# A nanobody interface with a CENP-V/GFA domain

The site on this CENP-V/GFA domain-containing protein from Sordariomycetes posed a problem of mixed chemistry. Glutamates and lysines lay among aromatic and aliphatic side chains, mostly on strands and loops. A nanobody covering such a surface had to fit its nonpolar patches while leaving charged and polar groups with either a partner or access to water.

Target sequence: MTTEAGSSATYNAGCHCGHITLSVTLSPPLPEHQVLNCNCSICRSAGYLLVYPEENEVEWHDDSRAKCVNYQFNTKKKDQMFCPKCGVSIGIDFRRLKAEDPKRKAYGISVRTFYGIDLDTLKYKKIDGFNQFPPFGDAVRQDAKSVG

Starting nanobody: QVQLQESGGGLVQPGGSLRLSCAASGFLFGYSRMYWVRQAPEKGLEWVSTIGVFYGLTYYKDSVKGRFTVSRDNAKNTLYLQMNSLKPEDAAQYYCAKEVYDSGSRRRGGRGYYYRGQGTQVTVSS

The predicted pose of the binder on its target:
Amino acid sequence: MTTEAGSSATYNAGCHCGHITLSVTLSPPLPEHQVLNCNCSICRSAGYLLVYPEENEVEWHDDSRAKCVNYQFNTKKKDQMFCPKCGVSIGIDFRRLKAEDPKRKAYGISVRTFYGIDLDTLKYKKIDGFNQFPPFGDAVRQDAKSVG
Amino acid sequence: QVQLQESGGGLVQPGGSLRLSCAASGFLFGYSRMYWVRQAPEKGLEWVSTIGVFYGLTYYKDSVKGRFTVSRDNAKNTLYLQMNSLKPEDAAQYYCAKEVYDSGSRRRGGRGYYYRGQGTQVTVSS
Repeated sequence: MTTEAGSSATYNAGCHCGHITLSVTLSPPLPEHQVLNCNCSICRSAGYLLVYPEENEVEWHDDSRAKCVNYQFNTKKKDQMFCPKCGVSIGIDFRRLKAEDPKRKAYGISVRTFYGIDLDTLKYKKIDGFNQFPPFGDAVRQDAKSVG
Repeated sequence: QVQLQESGGGLVQPGGSLRLSCAASGFLFGYSRMYWVRQAPEKGLEWVSTIGVFYGLTYYKDSVKGRFTVSRDNAKNTLYLQMNSLKPEDAAQYYCAKEVYDSGSRRRGGRGYYYRGQGTQVTVSS
């Protein structure tokens, strides 16, 4: 049995310079759509405030996914997307994860890139990623003491 | 075949609690966003809550936030809705739902259509 239920909204988003643009569809819309606020090394460094649309809920404009530069660390199976012109972080591409990983068909997109929204009205889930997801391997530890 | 079966409804007094369950089969439950929706007599379907795949993210209609808690047990293929502090306006047939198109292996999202079960009745009366 199928039924029509719930609502969604589509948000235009992009980097500061306009080189990277996209649309993201969220169901439910903001502010009911909870946003992840994680303090792990990459999230704090990139300033991520993440939603997790599936790949068919993201529309990249003007081939913008290909215009992003990808940064990788740890296992190097996640692509941290950013604009090569202005440096703005877009989010995470999970599609290179293993087939058994439930995240593999999704993106993490930072709502900081969404146009026309008030970040202070959003509903956040805080995650202690600093302790739960420390970086390893070739990444600089974010718990290192400051010099000085 | 996607199959969803709700249970746990009943009659409670205002302020009371109920826990709804939804047994799921025929799809990869742990990879799917799952929804609770409800329908009061002579009204349309109303979204209540969603639980996602990532990091325990949950979403609630404003009128139920703080009173309702959605959860899932992926090992048992079961979705739950804990309803506390029930109000007369919460009385409805409750359905669990899954999008027609799943993001796990699908290229396209749903068109606003969902699989649902037969529902379970929640009645709130003094």

All structures and binding effects described here came from computation, not measurement. Residues were numbered sequentially along each chain, without an antibody numbering scheme. Every substitution was in the nanobody, and each step was compared with the working design, the best one up to that point.

## CDR1, CDR2 and the middle of CDR3

Step 1, Y31→S + G56→D + S105→G, ranked lower than the starting design. In CDR1, Y31 had rested against target E100 and P102 and hydrogen-bonded to the E100 backbone, whereas the short serine reached only P102. In CDR2, D56 lost the backbone hydrogen bond that glycine had made to target K125. Position 105 in CDR3 had no stable contact in either form. Either lost bond could have mattered, but the substitutions were not separated.

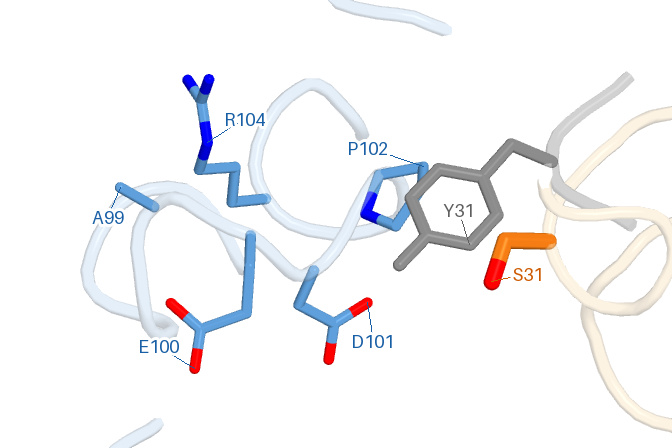
Y31→S near target E100, D101 and P102, with the old side chain in gray, the new one in orange and target residues in blue. Throughout, dashed lines are the polar contacts of just the one model drawn; the text follows the consensus of the predictions, so the two can differ.

In step 2, R108→Y was predicted to impair binding. Neither side chain at this CDR3 position held a steady contact, so local interactions did not explain the result. Elsewhere, nanobody V37, W47 and Y55 lost touch with target A5, E32 and K103, respectively.

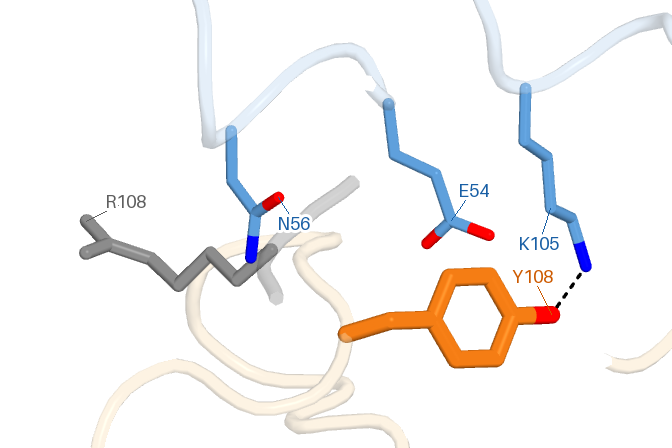
R108→Y with target E54, N56 and K105, the old binder laid onto the new pose.

Step 3 reversed the same residue's charge with R108→D and also ranked lower. The aspartate only grazed target T25. Both replacements removed a positive charge, so arginine may have offered a longer-range attraction to the target's glutamates, although no direct contact showed this.

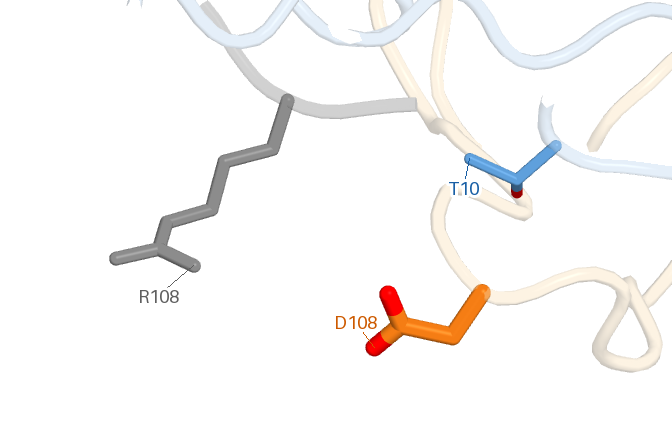
R108→D with target T10, the old binder overlaid on the new pose.

## The end of CDR3 and the target's N-terminus

Y113→F + Y115→W, in step 4, left the ranking about the same and was not kept. The tyrosines had leaned on target E4 and T2, respectively, and neither replacement found a lasting partner. Those contacts therefore seemed to contribute little.

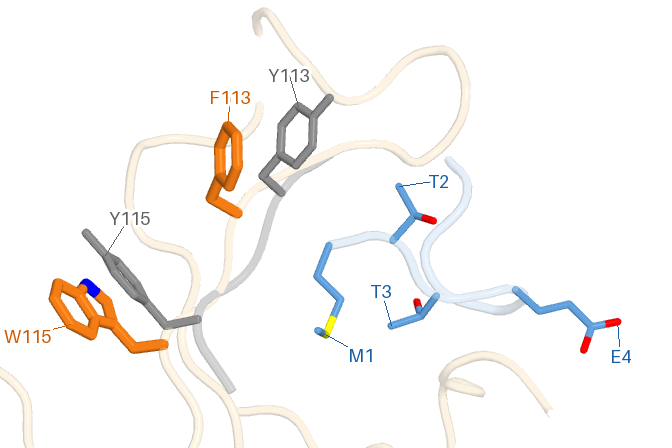
Y113→F + Y115→W beside target M1, T2, T3 and E4.

Step 5, Y114→D, was predicted to impair binding. Y114 had lain against target A5 while its backbone hydrogen-bonded to that of target T3. Aspartate kept neither interaction. A short, charged side chain is a poor cover for alanine, and the tyrosine had probably also helped hold the two backbones together.

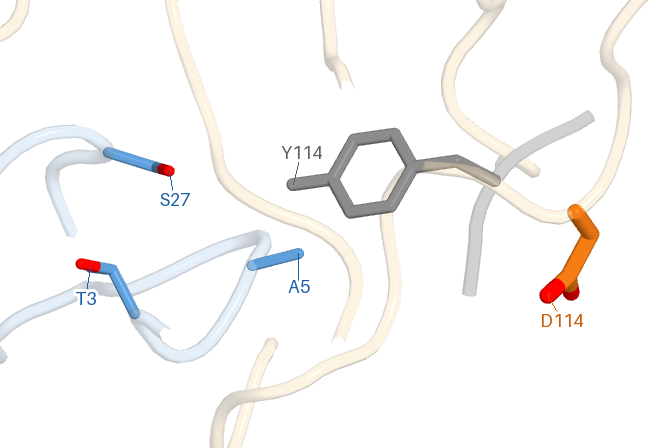
Y114→D with target T3, A5 and S27.

## CDR2 against target Q34 and Y52

The combination L57→M + G104→D + Y114→W ranked lower in step 6. In CDR2, L57 had nestled among target Q34, Y52 and K125; methionine traded the Y52 contact for target V35 and L36. In CDR3, position 104 stayed free of the target, while W114 lost the tyrosine's hold on target T3 and A5. This suggested that an aromatic ring alone was not enough at 114, though the drop could not be assigned to one substitution.

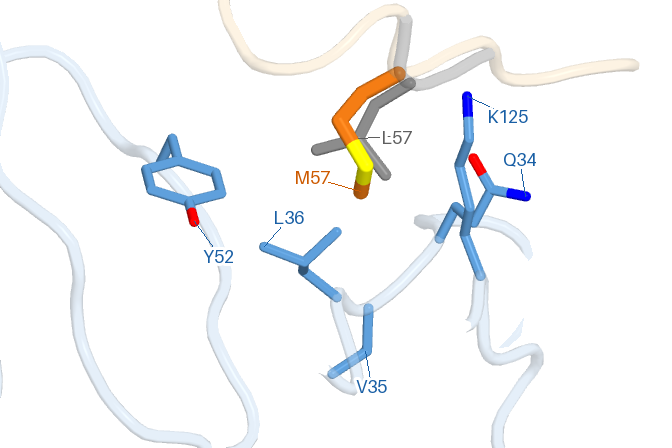
L57→M among target Q34, V35, L36, Y52 and K125.

With L57→I alone, step 7 ranked far lower. The complex could not be modelled with confidence, leaving no new contacts to inspect. Isoleucine has the same size as leucine but branches closer to the backbone, so the fit against target Q34, Y52 and K125 may have depended on shape as well as hydrophobicity.

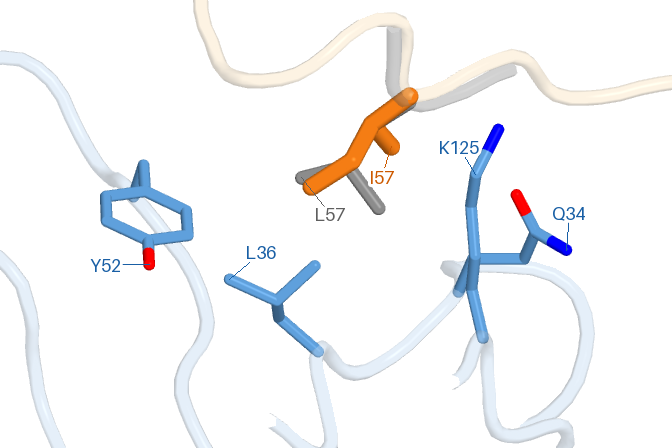
L57→I with target Q34, L36, Y52 and K125.

## The body of the CDR3 loop

Step 8 introduced G109→Y, which was predicted to impair binding. Glycine had made no steady contact, and the large ring merely brushed target S8. Nanobody V37 and Y55 also parted from target A5 and K103. The added bulk may have disturbed the loop without finding a surface to cover.

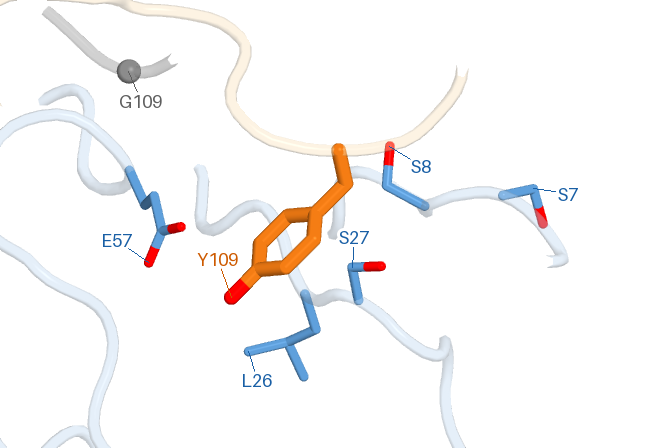
G109→Y near target S7, S8 and S27, the old binder laid onto the new pose.

S103→T made no appreciable difference to the ranking in step 9. Neither residue engaged the target, consistent with the extra methyl group having nothing to touch. The starting nanobody remained the working design.

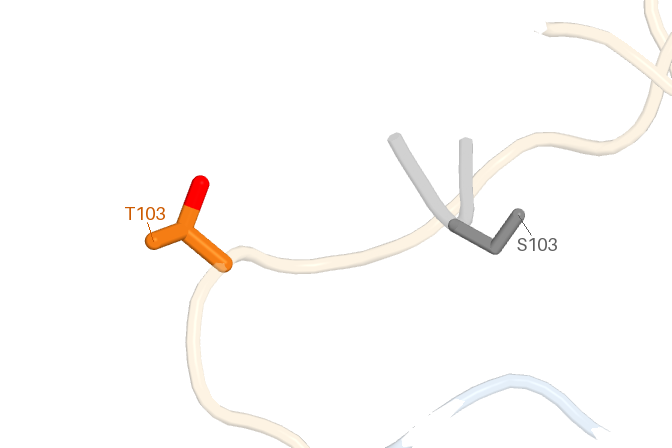
S103→T, the old binder overlaid on the new pose, with no target residue near enough to draw.

Step 10, G104→A + R106→G + G109→M, ranked far lower. No reliable pose emerged. Beforehand, the glycines had lacked stable contacts and R106 had only skimmed target E55 and N56, so lost contacts hardly explained the drop. Altered loop flexibility or the loss of a positive charge were possible causes.

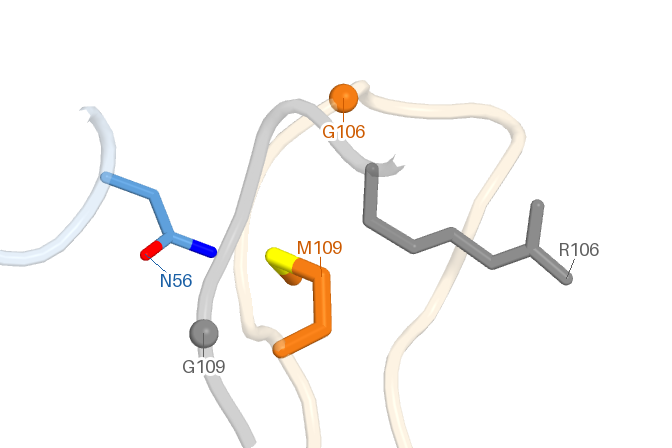
G109→M + R106→G near target N56, the variant laid onto the earlier design's pose.

In step 11, G109→A + G112→I was predicted to improve binding, and both substitutions entered the working design. Previously unengaged, position 109 now met target A9 and made a backbone hydrogen bond to target T10. Position 112 exchanged glycine's backbone bond to target A5 for an isoleucine contact with target S7, while nanobody Y114 gained a hydrogen bond to the A5 backbone. Replacing flexible glycines may have settled CDR3 along the target's N-terminal strand, though neither substitution was tested alone.

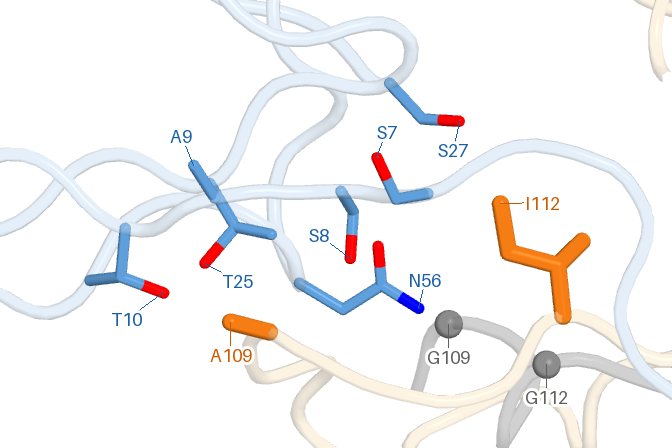
G112→I + G109→A alongside target S7, S8, A9, T10 and S27.

## The flanks of CDR2 and the neighboring loops

Y59→H ranked higher in step 12 and was carried forward. Histidine preserved this CDR2 position's contacts with target P28, H33 and Q34 and added a hydrogen bond to the Q34 backbone. Its smaller ring apparently placed a polar nitrogen within reach of that backbone while covering the same patch. Nanobody R108 also gained a backbone hydrogen bond to target S8.

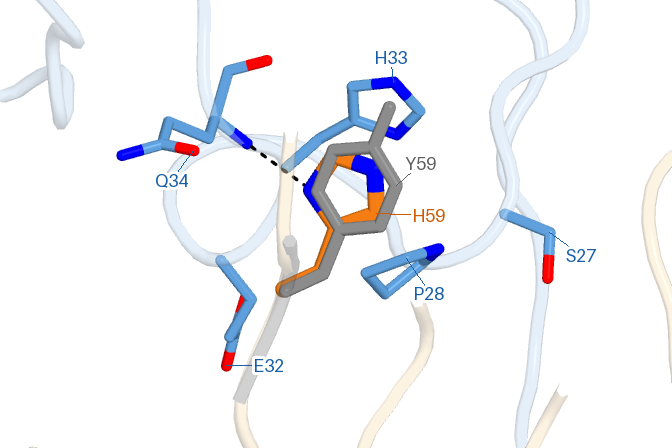
Y59→H beside target P28, H33 and Q34.

Step 13, G56→E + Y114→H, was predicted to impair binding severely. E56 gave up glycine's backbone bond to target K125 and scarcely reached that lysine despite its opposite charge. In CDR3, H114 lost the tyrosine's hydrogen bonds and close fit along target T3 to A5, and A109 slipped off target A9. The loosening of CDR3 echoed the earlier replacements of Y114, but E56 could have shared the blame.

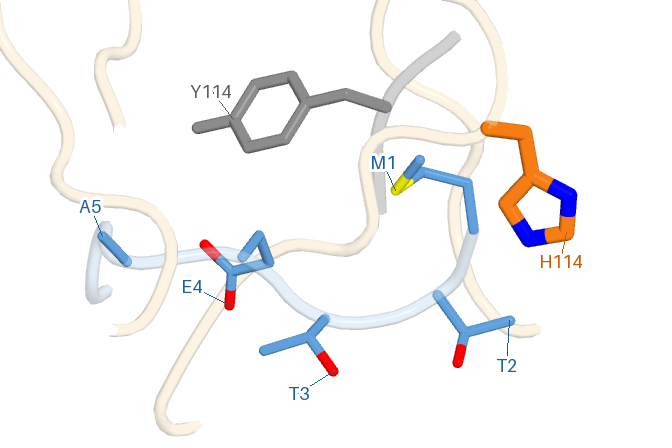
Y114→H with target residues M1 through A5.

Step 14 combined Y31→S + V53→Y + V100→R, ranked higher and became the working design. In CDR2, V53 had touched only target P102; the longer tyrosine also reached target K105 and E54, hydrogen-bonding to the latter. In CDR1, S31 let go of target E100 and D101 but kept P102 and gained a backbone hydrogen bond to target K105. In CDR3, R100 lost valine's contact with target T2. Since Y31→S had also been part of the lower-ranked step 1, its value may have depended on its neighbors, perhaps by making room for Y53.

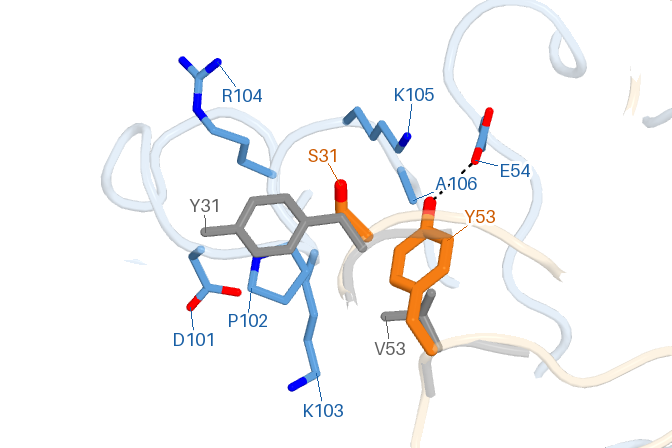
Y31→S + V53→Y near target E54, P102 and K105.

## CDR2 and CDR3 around the target's acidic patch

G56→E + T58→Y + R107→N ranked lower in step 15. By this stage, R107 in CDR3 formed salt bridges with target E54 and E57 and a backbone hydrogen bond with target N56. The shorter, neutral asparagine lost them all. In CDR2, E56 now made a salt bridge to target K125 and touched I127, while Y58 retained the backbone bond to target Q34. Losing the arginine's interactions plausibly outweighed the new ones.

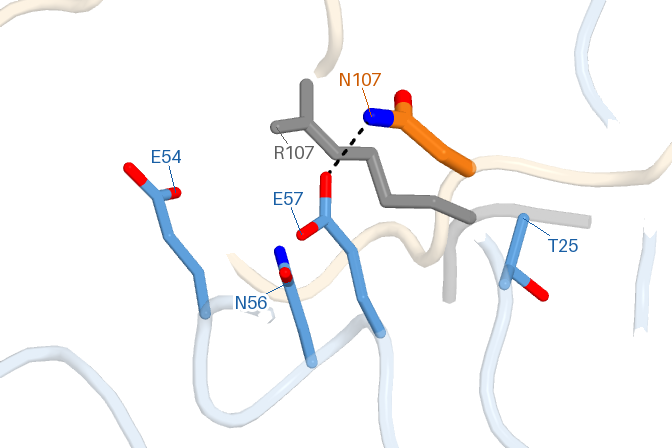
R107→N with target T25, E54, N56 and E57.

Step 16 restored two starting residues, H59→Y + A109→G, and left predicted binding about unchanged, so the working design stood. Y59 covered the same patch but hydrogen-bonded to target H33 instead of Q34. G109 lost the contact with target A9 and made a backbone bond to target T10. These exchanges may have balanced out, and they suggested that the H59 and A109 pair was dispensable in this background.

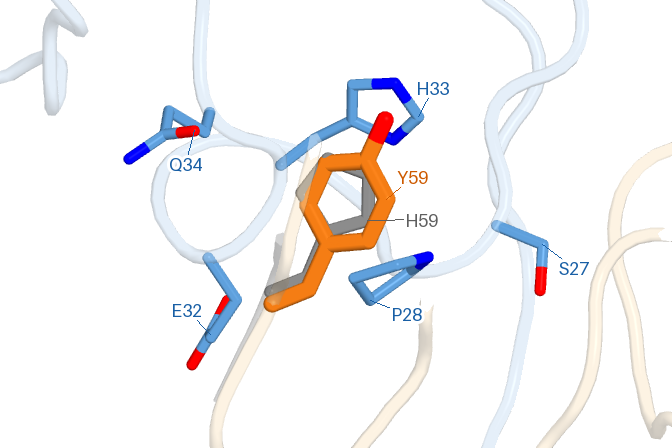
H59→Y beside target P28, E32, H33 and Q34.

In step 17, F54→Y + R107→L was predicted to impair binding. In CDR2, Y54 stayed against target Y52, K103 and A106 but lost F94. Leucine at 107 touched target T25 and E57 and made a backbone bond to T25, yet could not replace arginine's salt bridges. The F94 contact had also vanished in step 16 without a net penalty, making the lost charge the likelier cause, although it was not isolated.

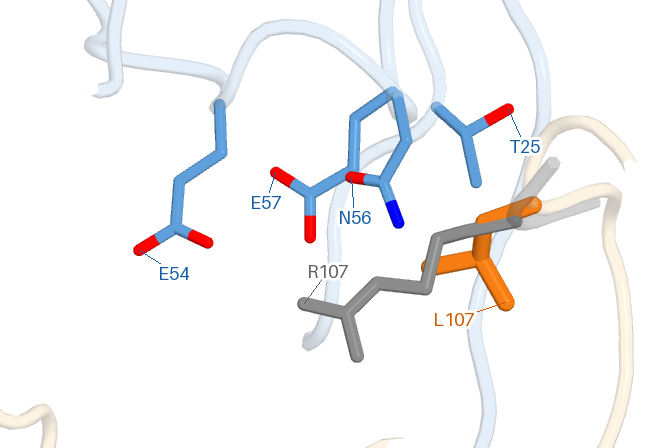
R107→L among target T25, E54, N56 and E57.

## The whole interface

The best design overall came from step 14 and carried Y31→S + V53→Y + Y59→H + V100→R + G109→A + G112→I. It ranked far higher than the start, and its interface was predicted with confidence.

Final nanobody: QVQLQESGGGLVQPGGSLRLSCAASGFLFGSSRMYWVRQAPEKGLEWVSTIGYFYGLTHYKDSVKGRFTVSRDNAKNTLYLQMNSLKPEDAAQYYCAKERYDSGSRRRAGRIYYYRGQGTQVTVSS

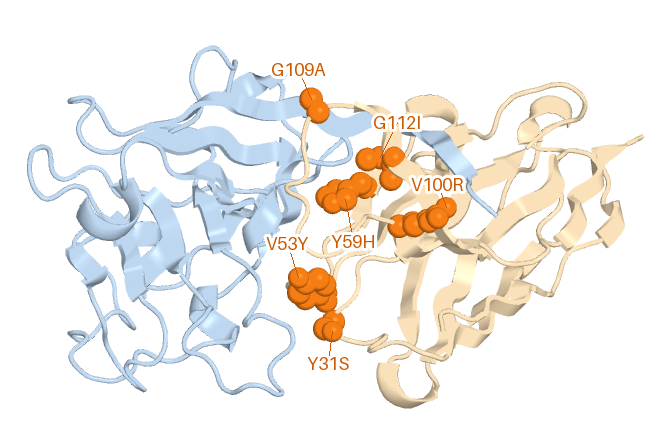
The final complex, with the target in pale blue, the nanobody in pale orange and side chains that differ from the start as orange spheres.

Against this target, the predictions favored a CDR2 with aromatic F54 and Y55 and a leucine at 57, all gathered around target Y52. Beside them, position 59 suited a ring able to hydrogen-bond near target H33 and Q34, with histidine ahead of tyrosine when compared alone. Tyrosine at 53, introduced together with serine at 31 and arginine at 100, extended the interface to target E54 and K105.

In CDR3, the predictions favored tyrosine at 114 against target T3 to A5, and a long, positive side chain at 107 facing target E54 and E57. Nanobody R33 also paired with that E57. Isoleucine at 112, with a small residue at 109, suited the target's N-terminal strand, while 103, 113 and 115 tolerated conservative substitutions.

The clearest predicted liabilities were isoleucine at 57, aspartate at 114, tyrosine at 109, and tyrosine or aspartate in place of R108. Acidic residues at 56, other rings at 114, neutral residues at 107 and replacements of G104 also appeared only in lower-ranked designs, though always alongside other substitutions.